# A minibinder against the small subunit of nitrite reductase

The starting design was an 85-residue minibinder, modelled with its fourth strand paired against a strand of the target, the small subunit of NAD(P)H nitrite reductase from Pseudomonadota.

Target sequence: MSTETITWAPVCALEDIPHLGSRVVRSDTGDIAIFRNDEQVFAVHDKCPHKGGPLSQGIVHGNTVTCPLHSWKIQLDSGDAIAPDVGCTRSFEVKVENGQVLLKA

Starting design: QNFKELEKVESYDGGWWATLYEFDDGNYYINVYLGEEYALKFYKEKIKPDLRNASFTLIFKSKKEAIKKFKKIVKKLEEIEKELQ

Predicted structure:
Amino acid sequence: MSTETITWAPVCALEDIPHLGSRVVRSDTGDIAIFRNDEQVFAVHDKCPHKGGPLSQGIVHGNTVTCPLHSWKIQLDSGDAIAPDVGCTRSFEVKVENGQVLLKA
Amino acid sequence: QNFKELEKVESYDGGWWATLYEFDDGNYYINVYLGEEYALKFYKEKIKPDLRNASFTLIFKSKKEAIKKFKKIVKKLEEIEKELQ
């Protein structure tokens, strides 16, 4: 039984997010990068665990993003760095429903 | 991760950049960053107060086609830059 109110908030249409790309959403706790690959979306805190660079600006390879500054690879579904890199950024639940992107934050 | 930057163009105002890469998988990648005002113009969008920057990756098997697309993207972004001046 959850003791917290969990709310799905609409963010944008899926079409607002570029294929193999991202859009940044402003939030009270920091920027969130929402990535898209076809009809899949992923949401992570827009901060690379290495030195805090914006992951939204990275190169998308399937379910990973590579920061072009230091070539760290981050798994989009978990926010975890891929070995040999270590660390993580927060991931968020996100879904597409009726063409709309919903974020649980 | 093995890749080589072939060319990068950055806007004077910091509002966009485009980079062309060669990856060791034999493909050529274009990565594009669009600040909020550039994203609005590039995609011909109405103002969306909660959405900010956009970014995307394009993948090509042909170096020649990647260079052609890269130049086209840069030209479009430079035109948008003039509109925003």
């Amino acid at each position: 039984m959850s003791t917290e109110t969990i709310t799905w908030a609409p963010v944008c249409a899926l079409e607002d997010i570029p294929h193999l790309g991202s859009r940044v959403v402003r939030s009270d706790t920091g920027d969130i990068a929402i990535f898209r690959n076809d009809e899949q979306v992923f949401a992570v805190h827009d901060k690379c665990p290495h030195k805090g660079g914006p992951l939204s600006q990275g190169i998308v390879h399937g379910n990973t993003v590579t920061c072009p500054l230091h070539s760290w690879k981050i798994q989009l579904d978990s926010g975890d760095a891929i070995a040999p890199d270590v660390g993580c950024t927060r991931s968020f639940e996100v879904k597409v429903e009726n063409g709309q992107v919903l974020l649980k934050a | 991760q093995n890749f080589k930057e072939l060319e990068k163009v950055e806007s004077y105002d910091g509002g966009w950049w485009a980079t062309l890469y060669e990856f060791d998988d034999g493909n050529y990648y274009i990565n594009v960053y669009l600040g909020e005002e550039y994203a609005l113009k590039f995609y011909k969008e109405k103002i969306k107060p909660d959405l900010r920057n956009a970014s995307f990756t394009l993948i090509f098997k042909s170096k020649k086609e990647a260079i052609k697309k890269f130049k086209k993207i840069v030209k479009k972004l430079e035109e948008i830059e003039k509109e925003l001046q």

Binder residues 52 to 57 formed backbone hydrogen bonds along target Leu20 to Val24. The preceding binder loop lay against target Cys12, Asp16 and Arg23, while aromatic side chains on the binder's sheet covered target Gln57, Ile59 and His61.

All structures and effects described here came from computational prediction, without experimental confirmation. Each variant was built on and compared with the template, meaning the best design up to that point.

## The pairing strand and its approach

Carrying phenylalanine 42 to lysine, leucine 51 to tyrosine and serine 55 to glycine, the complex was predicted to be far less stable than the template. No reliable binding arrangement emerged. Binder Leu51 had rested on target Cys12, Asp16 and Arg23, and Ser55 had paired with target Ser22, while Phe42 had no consistent contact. Tyrosine may have crowded its site, or glycine loosened the strand, but the replacements could not be separated.

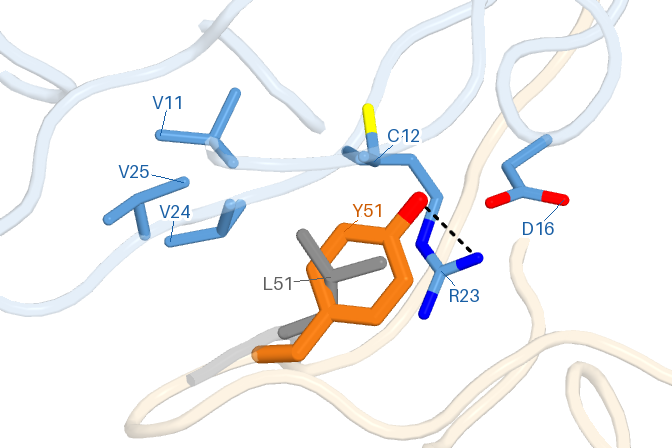
Leucine 51 to tyrosine near target Cys12, Asp16 and Arg23, with the old side chain gray, the new one orange and target residues blue. These views use one predicted model apiece and draw its polar contacts as dashes; the text goes by what most predictions agree on, which may be fewer bonds.

The predicted effect of alanine 54 to isoleucine on affinity was detrimental. Alanine had touched target Arg23, and isoleucine reached Pro18 as well. However, binder Tyr43 lost Pro18, and binder Asn53 lost its backbone bond to Arg23. A side chain branching so close to the backbone may have displaced its neighbours.

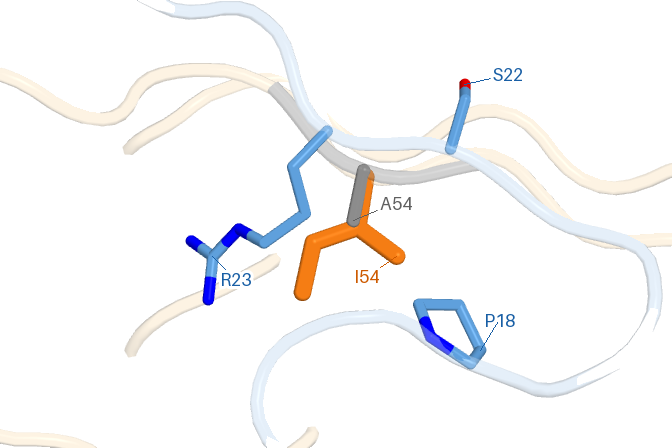
Alanine 54 to isoleucine beside target Pro18, Ser22 and Arg23.

With serine 55 to aspartate, the binder was predicted to bind much more loosely. The backbone pairing with target Ser22 survived, but serine's hydrogen bond to the target Ser56 backbone gave way to packing against Ser56 and Gln57. Binder Asn53 also lost its pairing with target Val24. A larger, charged group was probably costly to bury here.

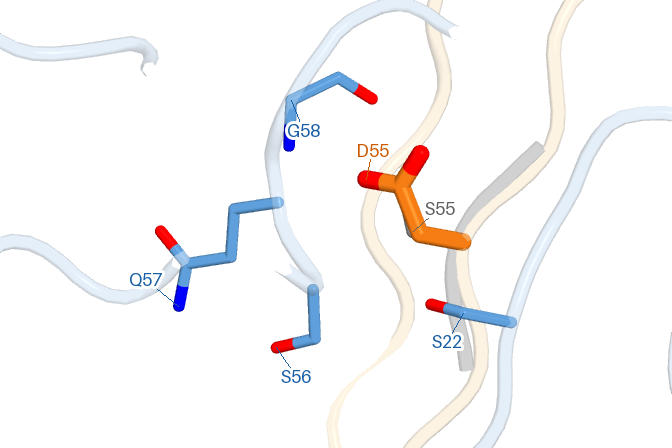
Serine 55 to aspartate beside target Ser22, Ser56 and Gln57.

A variant combining tyrosine 29 to phenylalanine, aspartate 50 to serine and serine 55 to asparagine appeared less stable in the modelled complex. Binder Phe29 kept target His61 and added Ile59, while position 50 remained peripheral. Like aspartate, Asn55 pressed against target Ser56 and Gln57 without serine's hydrogen bond. This suggested limited room, although asparagine was not tested alone.

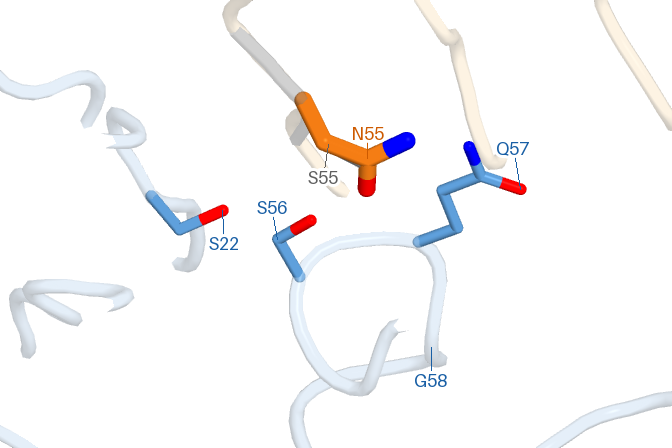
Serine 55 to asparagine beside target Ser22, Ser56 and Gln57.

No effect on affinity was expected from lysine 48 to asparagine, asparagine 53 to phenylalanine and alanine 54 to leucine together. Binder Asn48 exchanged a salt bridge with target Asp16 for a hydrogen bond. Phe53 lay against target Val24 but lost the backbone pairing with it, and Leu54 reached target Pro18 as binder Tyr43 let go. Gains and losses may have cancelled, and a larger residue at 54 was tolerated in this combination.

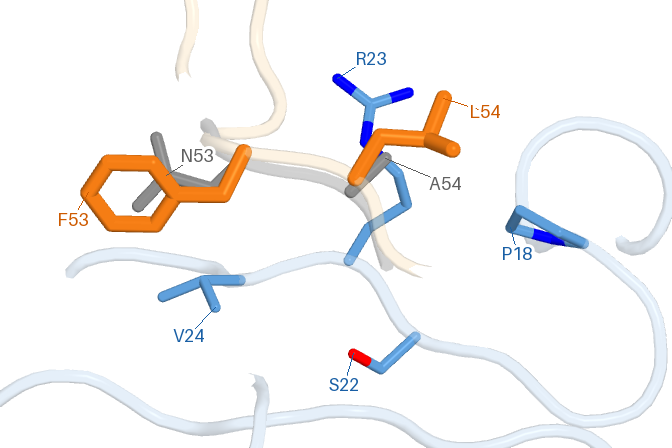
Asparagine 53 to phenylalanine and alanine 54 to leucine near target Pro18, Arg23 and Val24.

With lysine 48 to valine alone, the binder was predicted to bind about as well as the template. Valine gave up the salt bridge to target Asp16 and only grazed that region. The charge pair apparently contributed little, as is common where water competes for charged groups.

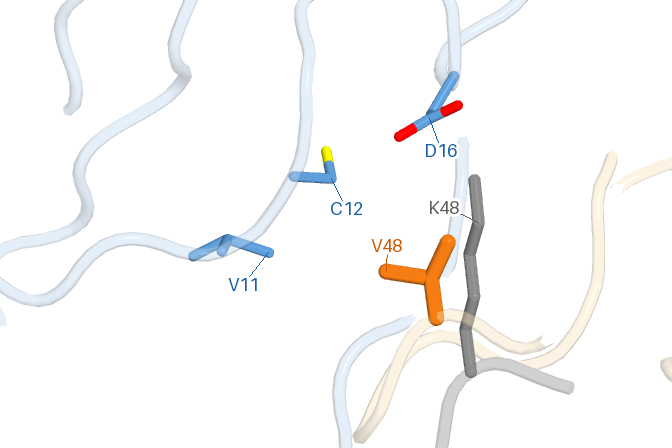
Lysine 48 to valine near target Val11, Cys12 and Asp16.

Carrying tryptophan 17 to histidine, aspartate 50 to glutamate and serine 55 to tryptophan, the complex was computed to be far less stable. The binder could not be placed with confidence. Its Trp17 had covered target Gln57, and its Asp50 had been marginal. A bulky ring in serine's place beside target Ser22 and Ser56 was a plausible but unisolated cause.

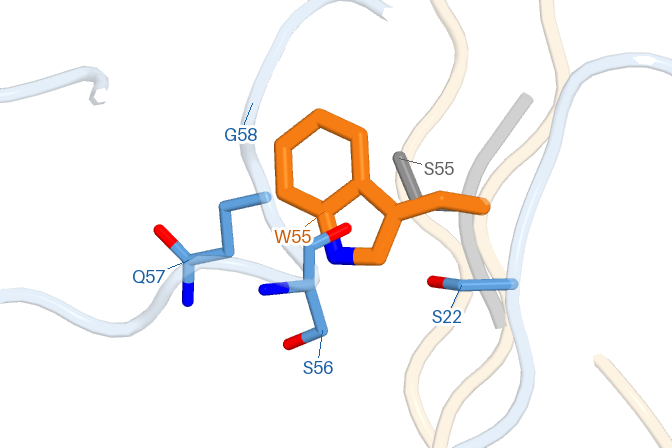
Serine 55 to tryptophan near target Ser22, Ser56 and Gln57.

## The flanks of the interface

The predicted effect of phenylalanine 3 to glutamine, alanine 54 to tyrosine and isoleucine 59 to leucine was strongly detrimental. Binder Gln3 hydrogen-bonded to target Ser71, where phenylalanine had packed, and binder Leu59 lost contact with target Leu20. Tyr54 spanned target Pro18 and Arg23, while the salt bridges from binder Glu45 and Lys48 disappeared. The ring may have shifted the loop, though the other replacements could have shared the cost.

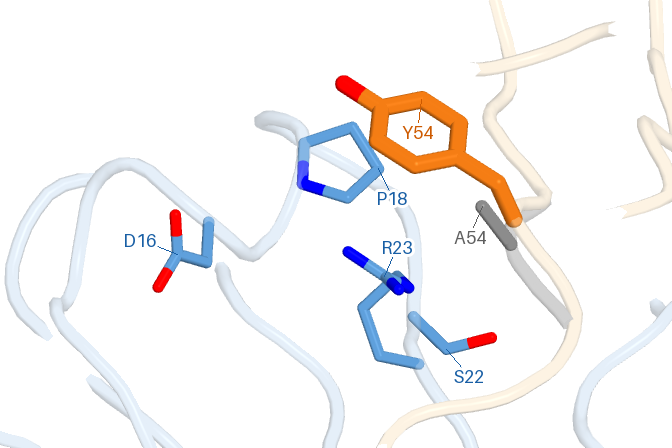
Alanine 54 to tyrosine near target Asp16, Pro18 and Arg23.

Glutamate 45 to aspartate left predicted binding about the same. Glutamate had formed a salt bridge with target Arg23 while lying near the like-charged target Asp16. The shorter aspartate reached neither consistently, so an attraction and a repulsion may have been removed together.

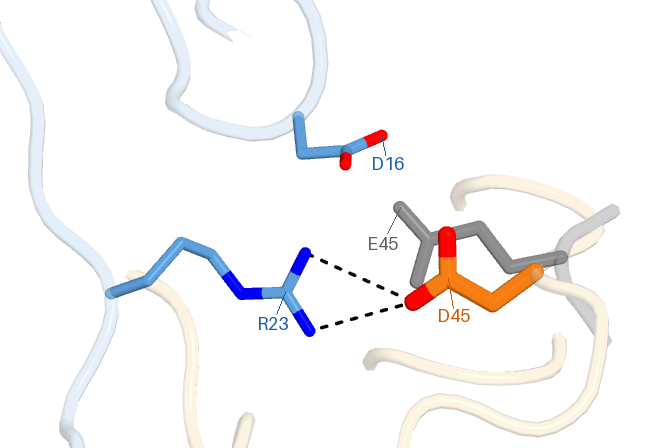
Glutamate 45 to aspartate near target Asp16 and Arg23.

With asparagine 31 to threonine, the modelled complex appeared as stable as the template. Asparagine had hydrogen-bonded to the target Gln57 backbone and touched target Ile59, whereas threonine merely brushed Gly58 and Ile59. Binder Phe3 moved onto target Ile59 and may have compensated.

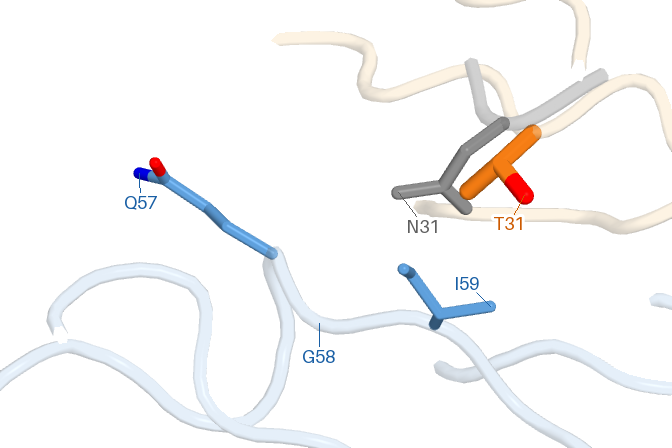
Asparagine 31 to threonine near target Gln57, Gly58 and Ile59.

Phenylalanine 3 to methionine, alanine 39 to leucine and asparagine 53 to proline together lowered predicted affinity sharply. Binder Met3 extended its contacts from target Ser71 to Ile59 and Thr66, and position 39 stayed marginal. Pro53 lost the backbone bonds to target Arg23 and Val24. Proline lacks an amide hydrogen and fits poorly in a paired strand, making it the likeliest cause.

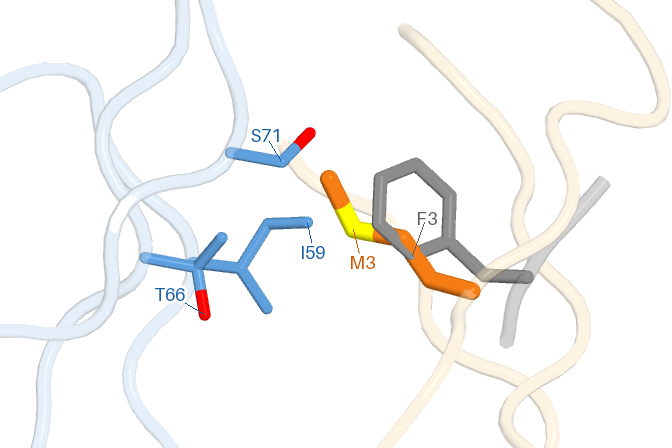
Phenylalanine 3 to methionine near target Ile59, Thr66 and Ser71.

## The junction of loop and strand

With leucine 51 to lysine, the binder was predicted to bind far more loosely. Lysine gained a salt bridge to target Asp16, but lost leucine's contact with target Cys12 and brought a positive charge close to target Arg23. The site seemed to need hydrophobic packing more than another charge pair.

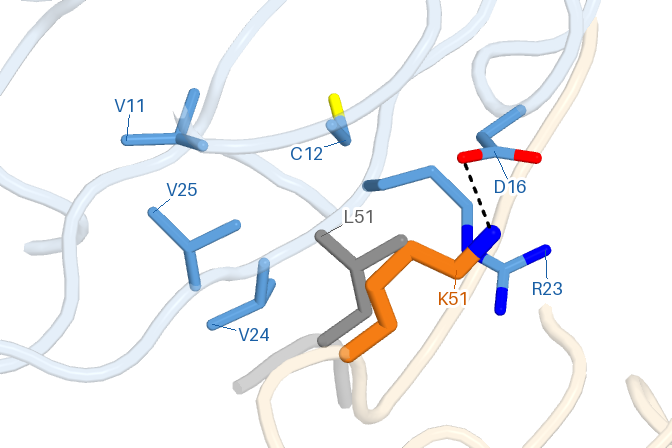
Leucine 51 to lysine among target Cys12, Asp16 and Arg23.

Carrying arginine 52 to histidine, the complex was predicted to be more stable, and this variant became the template. Histidine kept the backbone pairing with target Val24 and the packing on Val24 and Arg26. Arginine's salt bridge to target Asp31 and backbone bond to Arg23 were lost, as was binder Asn53's pairing with Val24. Relief of the repulsion from target Arg26 probably outweighed these losses.

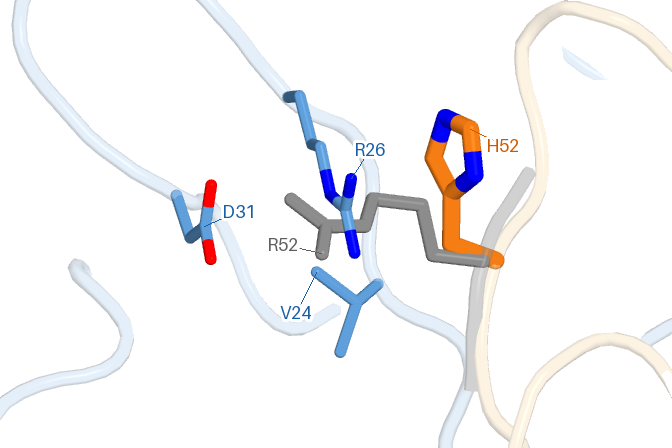
Arginine 52 to histidine near target Val24, Arg26 and Asp31.

The predicted effect of tryptophan 17 to phenylalanine, aspartate 50 to asparagine and serine 55 to alanine was beneficial, and all were carried forward. Binder Phe17 still covered target Gln57, and the previously marginal position 50 now hydrogen-bonded to the target Val11 backbone. Ala55 kept its pairing with target Ser22 but could not bond to Ser56. Small size therefore seemed more important there than the hydroxyl, although no single replacement could be credited.

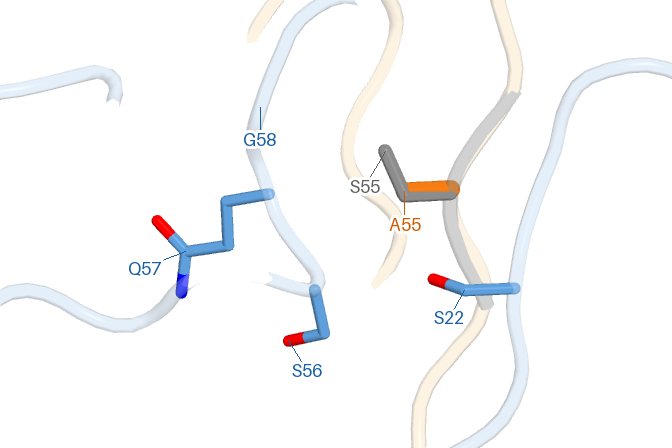
Serine 55 to alanine beside target Ser22, Ser56 and Gln57.

With aspartate 25 to lysine, lysine 48 to methionine and alanine 54 to glycine, predicted binding was much weaker, and no dependable placement was found. Binder Asp25 had only skimmed target His61, and Lys48's salt bridge had already seemed dispensable. Suspicion fell on glycine, which removed the methyl group that met target Arg23 and could have made the strand more flexible, but it was not tested alone.

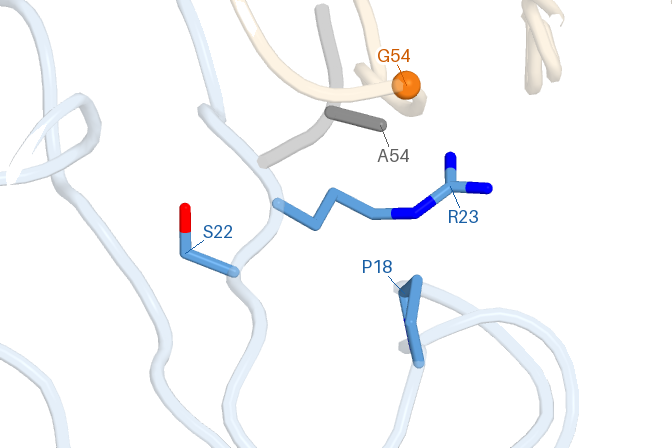
Alanine 54 to glycine near target Pro18, Ser22 and Arg23.

Carrying leucine 40 to lysine, isoleucine 47 to asparagine and asparagine 53 to glutamine, the complex appeared more stable in the prediction, and the replacements were kept. Binder positions 40 and 47 had no consistent target contact before or after. Gln53 added a hydrogen bond to target Arg26 and restored the pairing with Val24, while binder His52 gained contacts with target Arg23 and Val25. Glutamine's longer reach may have helped, though indirect effects of the other replacements remained possible.

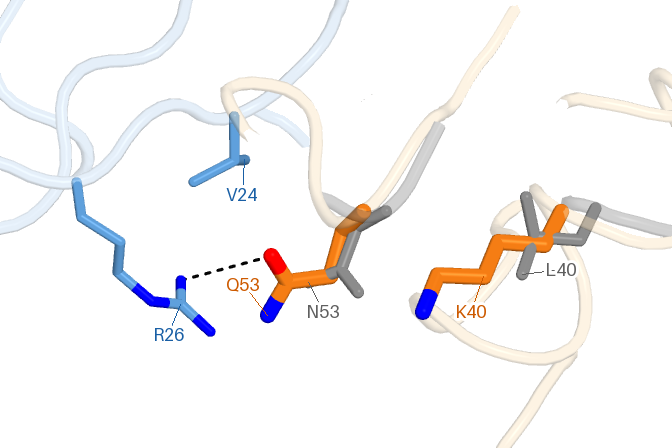
Asparagine 53 to glutamine and leucine 40 to lysine, shown with target Val24 and Arg26.

## What the predictions favored

That variant was the best overall, with a confidently modelled interface and much stronger predicted binding than the starting design. It differed from the start at Phe17, Lys40, Asn47, Asn50, His52, Gln53 and Ala55.

Final design: QNFKELEKVESYDGGWFATLYEFDDGNYYINVYLGEEYAKKFYKEKNKPNLHQAAFTLIFKSKKEAIKKFKKIVKKLEEIEKELQ

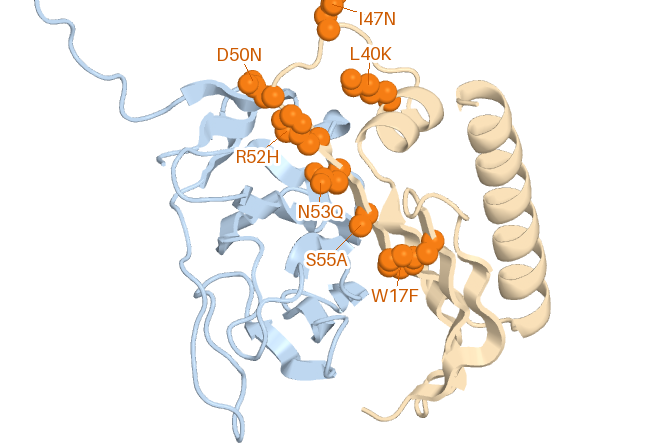
The whole final complex, with the target pale blue, the binder pale orange and side chains that differ from the start as orange spheres.

The predictions favored an intact binder strand at positions 52 to 57, paired along target Leu20 to Val24 and preceded by a hydrophobic Leu51 against target Cys12, Asp16 and Arg23. Near target Arg26, they preferred histidine to arginine at binder position 52. The best design also had neutral hydrogen-bonding side chains at 50 and 53 and alanines at 54 and 55, and it retained aromatic cover over target Gln57, Ile59 and His61. The salt bridges from binder positions 45 and 48 and the hydrogen bond from 31 each appeared dispensable.

The clearest things to avoid were lysine at binder position 51, isoleucine at 54 and aspartate at 55. Combined variants also argued, less directly, against proline or glycine within the pairing strand, tyrosine at 51 or 54, and anything larger than serine at 55.